# Editing an antibody Fv against the transcriptional regulator Cro

The antibody covered a strip of Cro, a DNA-binding transcriptional regulator, that ran from the protein's N-terminus across a helix and its adjoining loop to the C-terminal tail.

Target sequence: MSQTSTFQSLVGYFGTQIKTAELLKVDQATVSGWVRGKHGMSPAVALRAQKLTGGAFTAAQLCPSVFTEPPLDEVASQ

Starting Fv: VH: EVHLVESGGALVKPGGSLKLSCAASGFTFSRHSMSWVRQTPDKRLEWVATIFWYNGDTYYPDSVKGQFTISRDNAKNTLYLQMSSLKSEDTAMYYCSIFRNSSVTYWGQGTSVTVSS VL: DVLMTQTPLSLPVSLGDQASISCKSSQSLLYPNNNENLEWYLQKPGQSPKLLVYKVSNRASGVPDRFSGSGSGTDFTLKISRVEAEDLGTYYCFQNLGFKSAFGGGTKLEIK

Structure prediction before any mutation:
């Protein structure tokens, strides 16, 4: 699923862009920017959304640049 | 390659305590969430704990909540399970595994815990 | 906690048969965007469990295409189109809804 589709679903979960902004403690322009693909969600907001949705939306889904794990076959030692 | 080695399993009397360890190698341990899963003698699998890498949050099923504590030491690439107030129903093979993409993958060989009088 | 109920508990088959295993959850596993974290694991004798299928229908790397997962909401199925000897063992469904996980009770696939 695309990032904008994920944010559209998140807005649907909370009801409206205004309600989403209120619950996530951001302004509505920020939420509109997510839905339109103008910018991504910050890590702190992604963790807040994960908590508020009880994991229905995860931080890795909302902010994959920060929360996606490295490949498992990557060598951990130097 | 991913390598997980559990240790610390023992025979313990009811009411006793035990701390299991899982030595991890072959991946970036500090960037991966980890779980403990047990298999009881009747071959049932039970998830018992998960710890998330990014915030250290821990989760347990109701059956062991308040009894087990998962923790990790990223400097030693080691996962732990502290078990207390052990009961006969805690008898099982205990596996550590990587919790990734909502899956429990790459299981160790397990360490055996027996709770018996 | 979400309860996962598997049927049957034992599934005797002849080699080459189709096998079908059911898994039912006590609540819907449907996430937004139709993402469902329902998985199937196979434990062969003497081995640890291995992931076969993730997100209902996606086969893990190296899993033959005779394995197929399906279902949605509360009802899920694993099918094996032509059972081979290497497929014998115990199958478990698994869910991760929110931050809590649960396995089904297991289905032993064995030769009749």
């Amino acid at each position: 699923m695309s990032q904008t589709s994920t944010f559209q679903s998140l807005v649907g979960y909370f009801g409206t862009q205004i309600k989403t902004a209120e619950l996530l403690k951001v302004d509505q322009a920020t939420v509109s920017g997510w839905v339109r693909g103008k910018h991504g969600m910050s890590p702190a907001v992604a963790l807040r959304a994960q908590k508020l949705t009880g994991g229905a939306f995860t931080a890795a889904q909302l902010c994959p640049s920060v929360f996606t794990e490295p490949p498992l076959d990557e060598v951990a030692s130097q | 390659e991913v390598h997980l080695v559990e240790s610390g399993g023992a025979l313990v009397k009811p009411g006793g305590s035990l701390k299991l360890s899982c030595a991890a190698s072959g991946f970036t341990f500090s960037r991966h969430s980890m779980s403990w899963v047990r298999q009881t003698p009747d071959k049932r699998l039970e998830w018992v704990a998960t710890i998330f890498w990014y915030n250290g949050d821990t989760y347990y099923p109701d059956s062991v909540k308040g009894q087990f504590t998962i923790s990790r030491d990223n400097a030693k690439n080691t996962l732990y399970l502290q078990m207390s107030s052990l009961k006969s129903e805690d008898t099982a093979m205990y596996y550590c595994s990587i919790f990734r993409n909502s899956s429990v993958t790459y299981w160790g060989q397990g360490t055996s815990v027996t709770v018996s009088s | 906690d979400v309860l996962m109920t598997q049927t049957p508990l034992s599934l005797p088959v002849s080699l080459g048969d189709q096998a079908s295993i059911s898994c039912k959850s006590s609540q819907s596993l449907l996430y937004p965007n139709n993402n469902e974290n329902l998985e199937w694991y196979l434990q062969k004798p003497g081995q640890s469990p291995k992931l076969l299928v993730y997100k209902v229908s996606n086969r893990a790397s190296g899993v033959p295409d005779r394995f197929s997962g399906s279902g949605s909401g509360t009802d899920f199925t694993l099918k094996i189109s032509r059972v081979e000897a290497e497929d014998l063992g115990t199958y478990y469904c698994f869910q991760n809804l929110g931050f809590k996980s649960a396995f089904g009770g297991g289905t032993k696939l064995e030769i009749k």

The structures and binding effects described here came from prediction, and none was measured. Heavy- and light-chain residues carry H: and L:, Cro residues have no prefix, and numbering is sequential along each chain.

At the start, the heavy chain gripped the tail. H:V2, H:F27, H:H32, H:I98, H:R100 and H:Y106 surrounded L72, while H:R31, H:H32 and H:R100 hydrogen-bonded to the nearby backbone. H:W53 and H:Y54 covered L47, Q50, F67 and E69. In the light chain, L:F99 lay against Q50 and G55, L:P32 against F57, and L:N33 reached M1 and S9. Each variant was built on the baseline, the best design up to that point, and compared with it.

## H:F27->W/H:Y106->S/L:F99->Y

With H:F27->W/H:Y106->S/L:F99->Y, predicted binding moved downward. The tryptophan still met L72, but serine at H:106 lost the tyrosine's contact with that leucine. The Fv also adopted a different pose, with L:Y99 against P43 and V66 instead of Q50 and G55. A thinner hydrophobic wall around L72 may have contributed, though the three edits could not be separated.

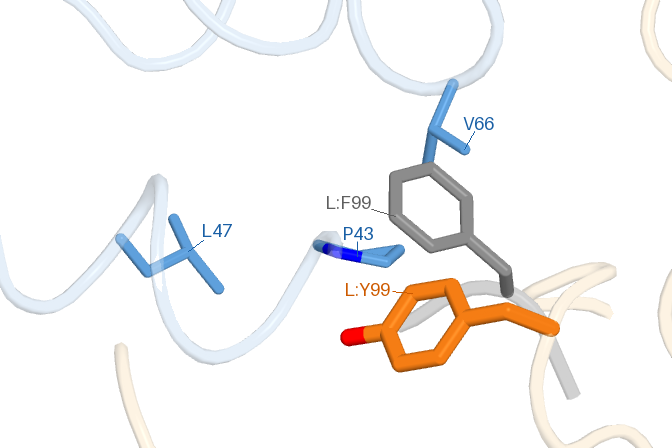
L:F99->Y near Cro P43, L47 and V66, with the old binder laid onto the new pose, the old side chain gray, the new one orange and Cro residues blue. In every panel, a dashed line is a polar contact in that particular model; the description keeps to bonds found in a majority of the models.

## H:F27->V/L:F99->N

H:F27->V/L:F99->N came out far worse than the baseline in the prediction. The model could not place the Fv reliably, so there were no new contacts to read. The edits removed a ring from L72 in CDR-H1 and another from Q50 and G55 in CDR-L3, plausibly loosening both ends of the interface.

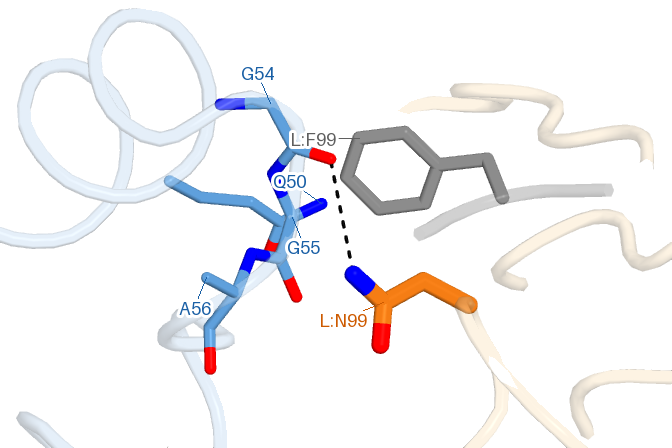
L:F99->N with Cro Q50, G54, G55 and A56.

## H:W53->Y/L:P32->G/L:N35->K

H:W53->Y/L:P32->G/L:N35->K was probably a much poorer binder, according to the model, and its pose was uncertain. In CDR-H2, H:W53 had covered F67 and hydrogen-bonded to E69, a geometry that tyrosine might not reproduce. Glycine removed the proline ring that lay against F57 and may have slackened CDR-L1. L:N35 had only grazed Q61.

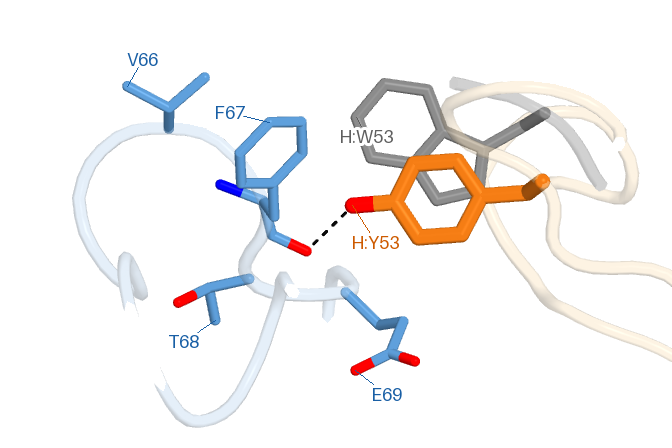
H:W53->Y with Cro V66, F67, T68 and E69.

## H:R31->S/H:W53->Y/H:Y54->T

The prediction classed H:R31->S/H:W53->Y/H:Y54->T as affinity-reducing. No dependable complex emerged. H:R31 had bonded to the T68 backbone and touched P70, while the two aromatics had shared F67, with H:Y54 also reaching L47 and Q50. Shrinking all three probably left too little surface against this part of Cro.

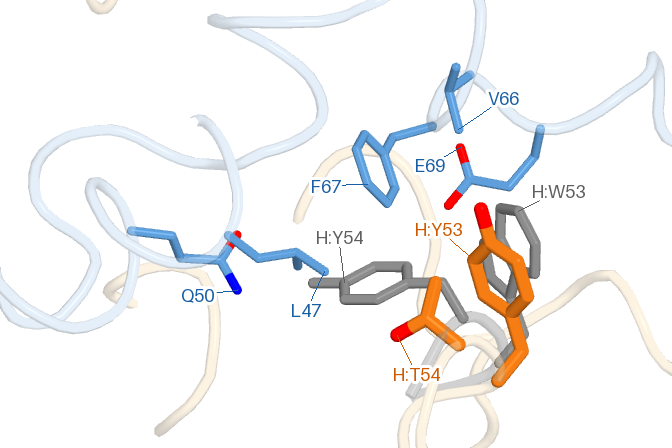
H:Y54->T/H:W53->Y laid onto the earlier design's pose, with Cro L47, Q50, V66, F67 and E69.

## H:F27->V/H:R31->I/H:N55->V

For this binder, H:F27->V/H:R31->I/H:N55->V was expected to hinder binding. The placement was again unresolved. Valine has less reach toward L72 than phenylalanine, and the isoleucine side chain cannot hydrogen-bond to T68. H:N55 had merely brushed L47. Adding hydrophobic character with short, branched side chains apparently did not compensate.

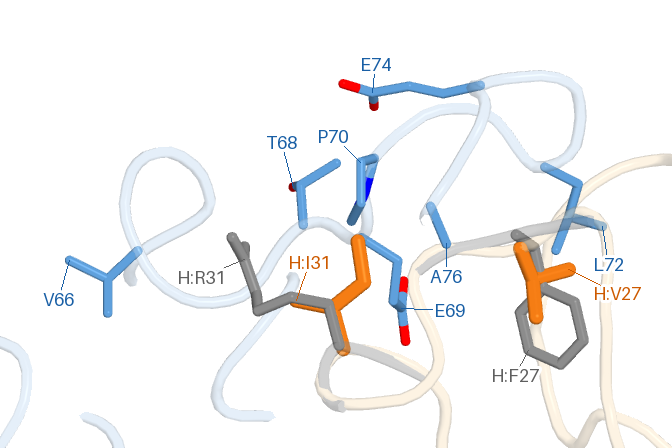
H:R31->I/H:F27->V laid onto the earlier design's pose, with Cro V66, T68, E69, P70, L72, E74 and A76.

## H:W53->S/L:P32->G/L:N37->Q

After H:W53->S/L:P32->G/L:N37->Q, modelled binding fell steeply, and no trustworthy pose remained. L:N37 had made no lasting contact, so suspicion fell on the other two edits, which stripped rings from beside F67 and F57. Because L:P32->G again accompanied the loss of H:W53, their effects stayed entangled.

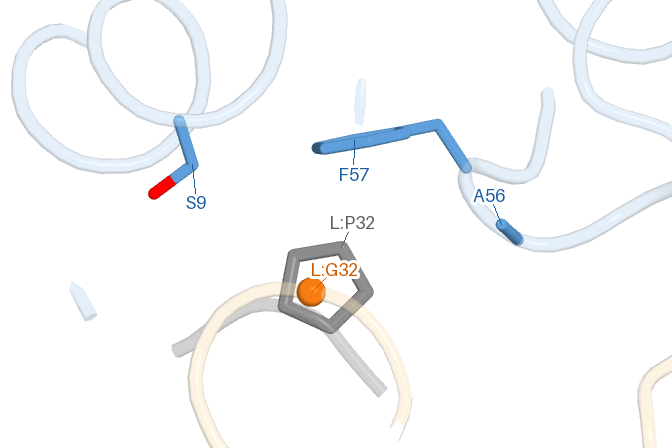
L:P32->G laid onto the earlier design's pose, with Cro S9, A56 and F57.

## H:T28->Y/H:R31->Y

H:T28->Y/H:R31->Y was predicted to be about equivalent to the baseline and was not kept. Both CDR-H1 tyrosines rested against P70, which H:T28 had only skimmed. The H:R31 hydrogen bond to T68 disappeared, as did the one from H:W53 to E69. Aromatic rings suit a proline's surface, so the extra packing may have offset those losses.

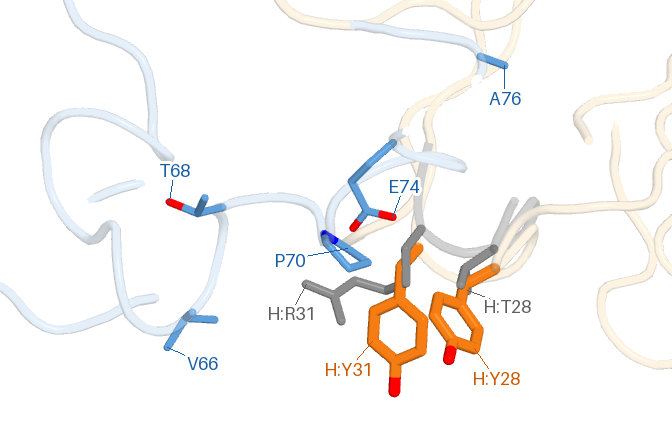
H:R31->Y/H:T28->Y with Cro V66, T68, P70, E74 and A76.

## L:N33->L/L:F99->R

The model marked L:N33->L/L:F99->R as probably a neutral change, and the baseline stood. Leucine gave up the hydrogen bond to S9 but spread across M1, T6, F57 and Q61. Arginine kept contact with G55 while losing Q50. Across the interface, the bonds from H:W53 to E69 and from H:R100 to the P70 backbone were lost. Broader packing by CDR-L1 may have balanced the deficit.

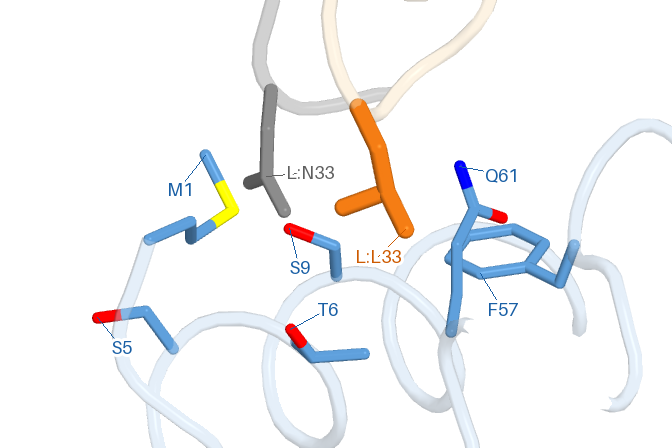
L:N33->L with Cro M1, S5, T6, S9, F57 and Q61.

## H:Y54->L/H:T105->S

H:Y54->L/H:T105->S was classed as strongly affinity-enhancing in the prediction and became the baseline. Leucine preserved the hydrophobic contact with L47 and F67 but could not hydrogen-bond to Q50. Serine at H:105 dropped the threonine's marginal contact with L72.

The larger change was a shift in pose. H:F52 now lay against L47 and Q50, and H:Y59 took over the bond to Q50. H:R31 lost its bond to T68, and H:W53 let go of E69. The gain probably reflected this reseating of CDR-H2, although neither edit could be credited alone.

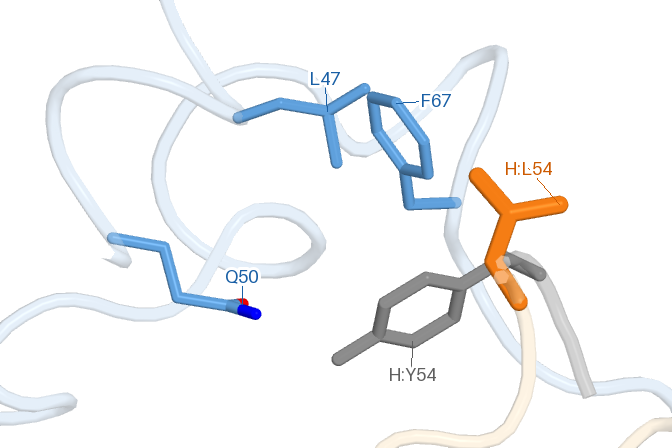
H:Y54->L with Cro L47, Q50 and F67.

## H:F99->N/L:L97->V/L:F99->N

H:F99->N/L:L97->V/L:F99->N was computed to hinder binding severely, leaving the pose in doubt. In the new baseline, L:F99 lay along Q50, G55 and T58 and made a backbone-to-backbone hydrogen bond with G55, while L:L97 touched A56. Smaller side chains probably covered this glycine-rich loop poorly. H:F99 hardly reached E69, though it might have supported the shape of CDR-H3.

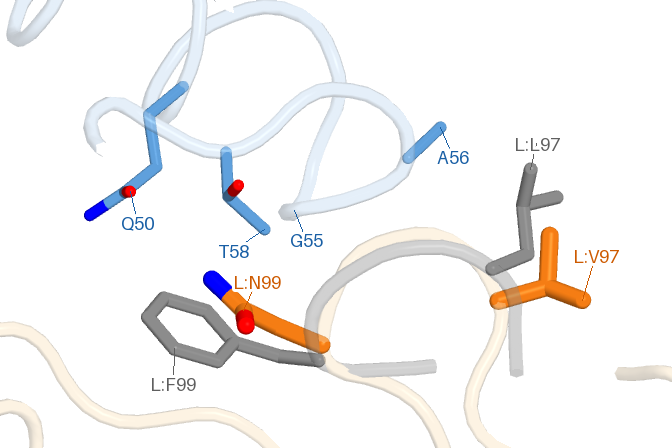
L:F99->N/L:L97->V with Cro Q50, G55, A56 and T58.

## H:L54->Y/L:N33->H/L:N96->K

With H:L54->Y/L:N33->H/L:N96->K, predicted binding rose, and all three edits were carried forward. The restored tyrosine contacted L47 and F67 as leucine had, so leucine itself was evidently not required for a favorable prediction. Histidine settled against S5, where asparagine had only brushed S5 and S9, and H:W53 gained a hydrogen bond to the F67 backbone. Either could have helped. Position L:96 had no persistent contact before or after.

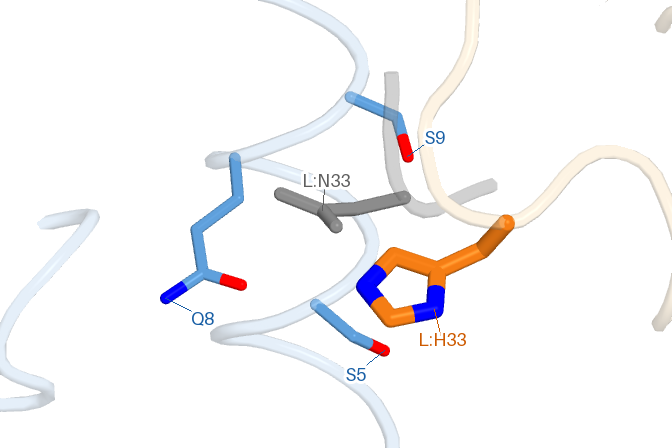
L:N33->H with Cro S5, Q8 and S9.

## H:R100->W/L:F99->T/L:K100->H

H:R100->W/L:F99->T/L:K100->H compared far worse with the baseline in the model. Tryptophan lost the arginine's hold on P70 and L72 and only grazed E69. Threonine kept the backbone pairing with G55 and added a bond to it, but lost T58. Histidine scarcely reached G54, whereas lysine had lain along G54, G55 and A56. H:F52 also came away from L47 and Q50. New bonds from H:H32 and H:S33 to E69 apparently could not repay so much lost packing.

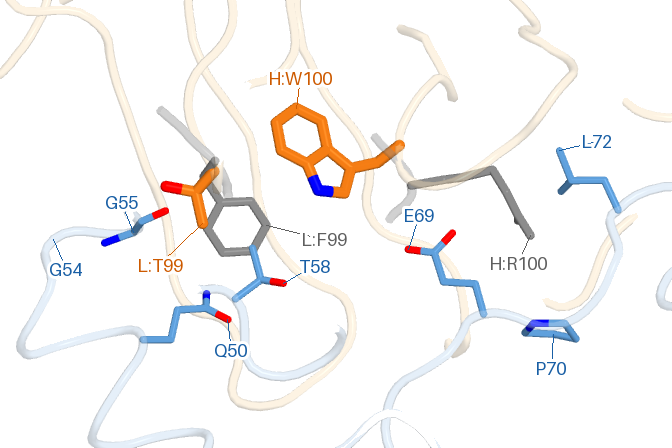
L:F99->T/H:R100->W with Cro Q50, G54, G55, T58, E69, P70 and L72.

## H:I98->L/H:R100->L/H:S103->P

H:I98->L/H:R100->L/H:S103->P was probably a better binder, by the prediction, and it became the baseline. Among these CDR-H3 edits, H:L98 kept the contact with L72, H:L100 gave up both L72 and the bond to P70, and H:P103 stayed clear of Cro, as serine had.

H:H32 and H:S33 again gained hydrogen bonds to E69, including one from the serine's backbone. Both replacements of H:R100 coincided with these bonds, suggesting that removing the arginine let E69 settle against CDR-H1. This time H:F52 kept its contacts. The proline may also have stiffened the loop.

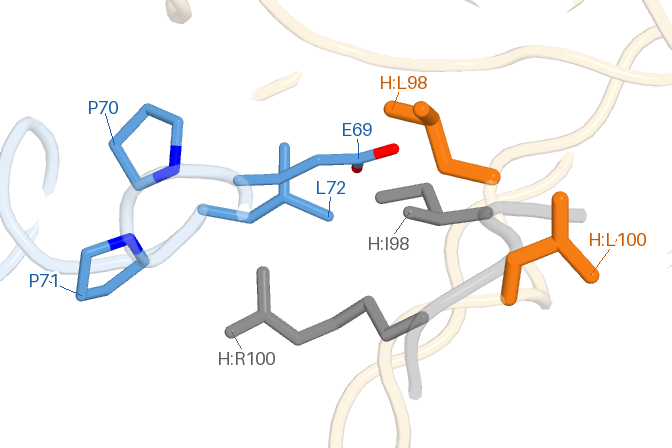
H:R100->L/H:I98->L with Cro E69, P70, P71 and L72.

## H:Y54->L/L:P32->Y/L:F99->N

H:Y54->L/L:P32->Y/L:F99->N fell into the strongly affinity-reducing class of predictions, with no settled pose. Leucine at H:54 had been accommodated earlier, which made the light-chain edits likelier causes. L:P32 had been nestled against Y13 and F57, its backbone bonded to S9, and tyrosine may have been too large there. Asparagine again took the L:F99 ring away from Q50, G55 and T58.

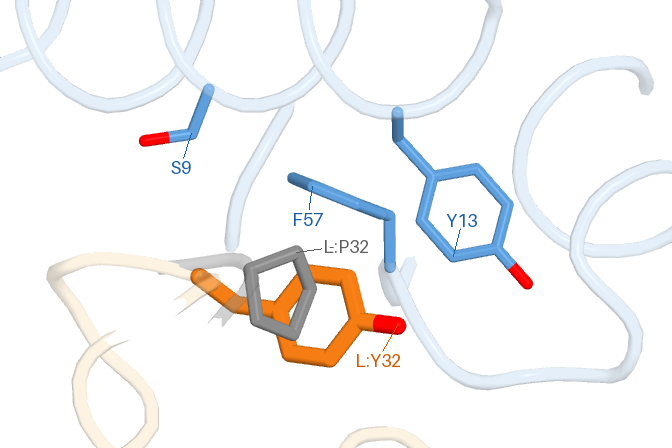
L:P32->Y laid onto the earlier design's pose, with Cro S9, Y13 and F57.

## H:W53->M/L:N35->G/L:K100->F

H:W53->M/L:N35->G/L:K100->F was expected to impair binding greatly. Methionine still touched F67 and E69 but, lacking the indole NH, lost the bond to the F67 backbone. Glycine largely released M1, while phenylalanine made closer contact with G54. Elsewhere, the H:R31 bond to T68, the L:P32 bond to S9 and the H:N101 contact with L72 all went. A new bond from L:N34 to Q61 seemed too little to offset this widespread loosening.

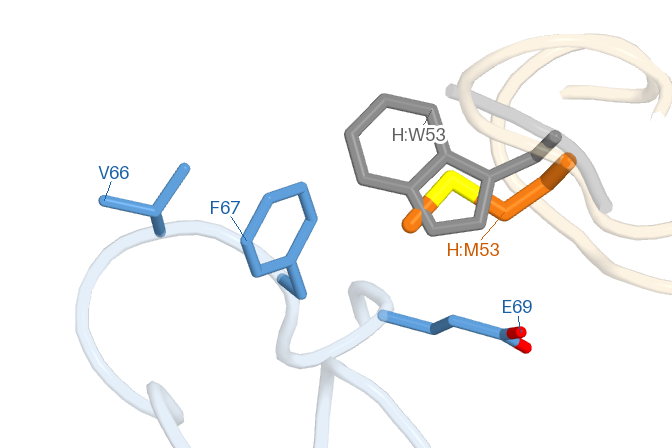
H:W53->M with Cro V66, F67 and E69.

## H:N55->T/H:D57->N

H:N55->T/H:D57->N sent modelled binding sharply downward, and the Fv could no longer be placed with confidence. The original residues only brushed L47 and K51, so their contacts did not explain a drop this large. Possibly they shaped the CDR-H2 turn, or the aspartate's charge complemented K51.

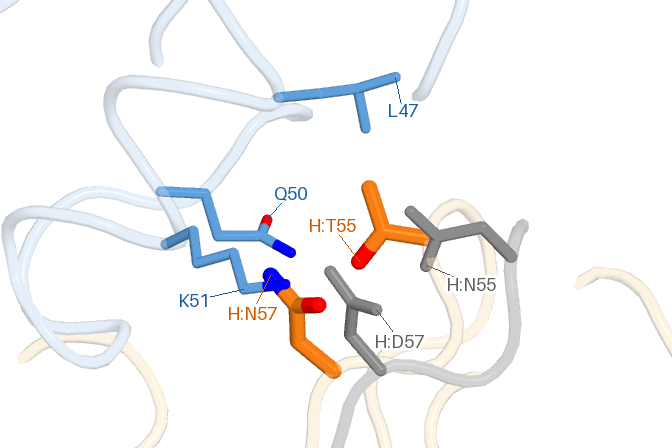
H:D57->N/H:N55->T laid onto the earlier design's pose, with Cro L47, Q50 and K51.

## The resulting design

The best design carried H:I98->L/H:R100->L/H:S103->P/H:T105->S/L:N33->H/L:N96->K, with H:54 back at tyrosine. Its predicted binding was far better than that of the start, and its interface was modelled with confidence.

Final sequences: VH: EVHLVESGGALVKPGGSLKLSCAASGFTFSRHSMSWVRQTPDKRLEWVATIFWYNGDTYYPDSVKGQFTISRDNAKNTLYLQMSSLKSEDTAMYYCSLFLNSPVSYWGQGTSVTVSS VL: DVLMTQTPLSLPVSLGDQASISCKSSQSLLYPHNNENLEWYLQKPGQSPKLLVYKVSNRASGVPDRFSGSGSGTDFTLKISRVEAEDLGTYYCFQKLGFKSAFGGGTKLEIK

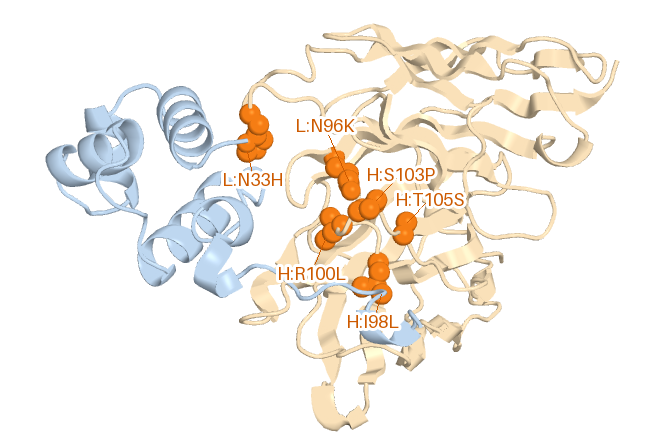
The whole final complex, with Cro pale blue, the Fv pale orange and side chains that differ from the start as orange spheres.

## What Cro wanted from a binder

The predictions favored a largely hydrophobic enclosure for L72, supplied by H:F27, H:H32, H:L98, H:N101, H:V104 and H:Y106. Beside it, E69 took hydrogen bonds from H:H32, H:S33 and H:N101, with leucine rather than the original arginine at H:100. Over L47 and F67 they favored large nonpolar side chains: H:F52, tyrosine or leucine at H:54, and H:W53, which also bonded to the backbone. H:Y59 provided the polar partner for Q50.

In the light chain, the favored arrangement laid L:F99 along Q50, G55 and T58, fitted the compact L:P32 against Y13 and F57, and put L:H33 beside M1, A56 and F57. Arginine at L:99 and tyrosines at H:28 and H:31 appeared in variants that were predicted to be neutral on the starting design.

The models argued against replacing H:F27, H:W53 or L:P32, putting small polar residues at L:99, or altering H:N55 and H:D57 together. Because every variant combined edits, these preferences remained inferences, but extra hydrogen bonds did not rescue variants that lost much of their packing.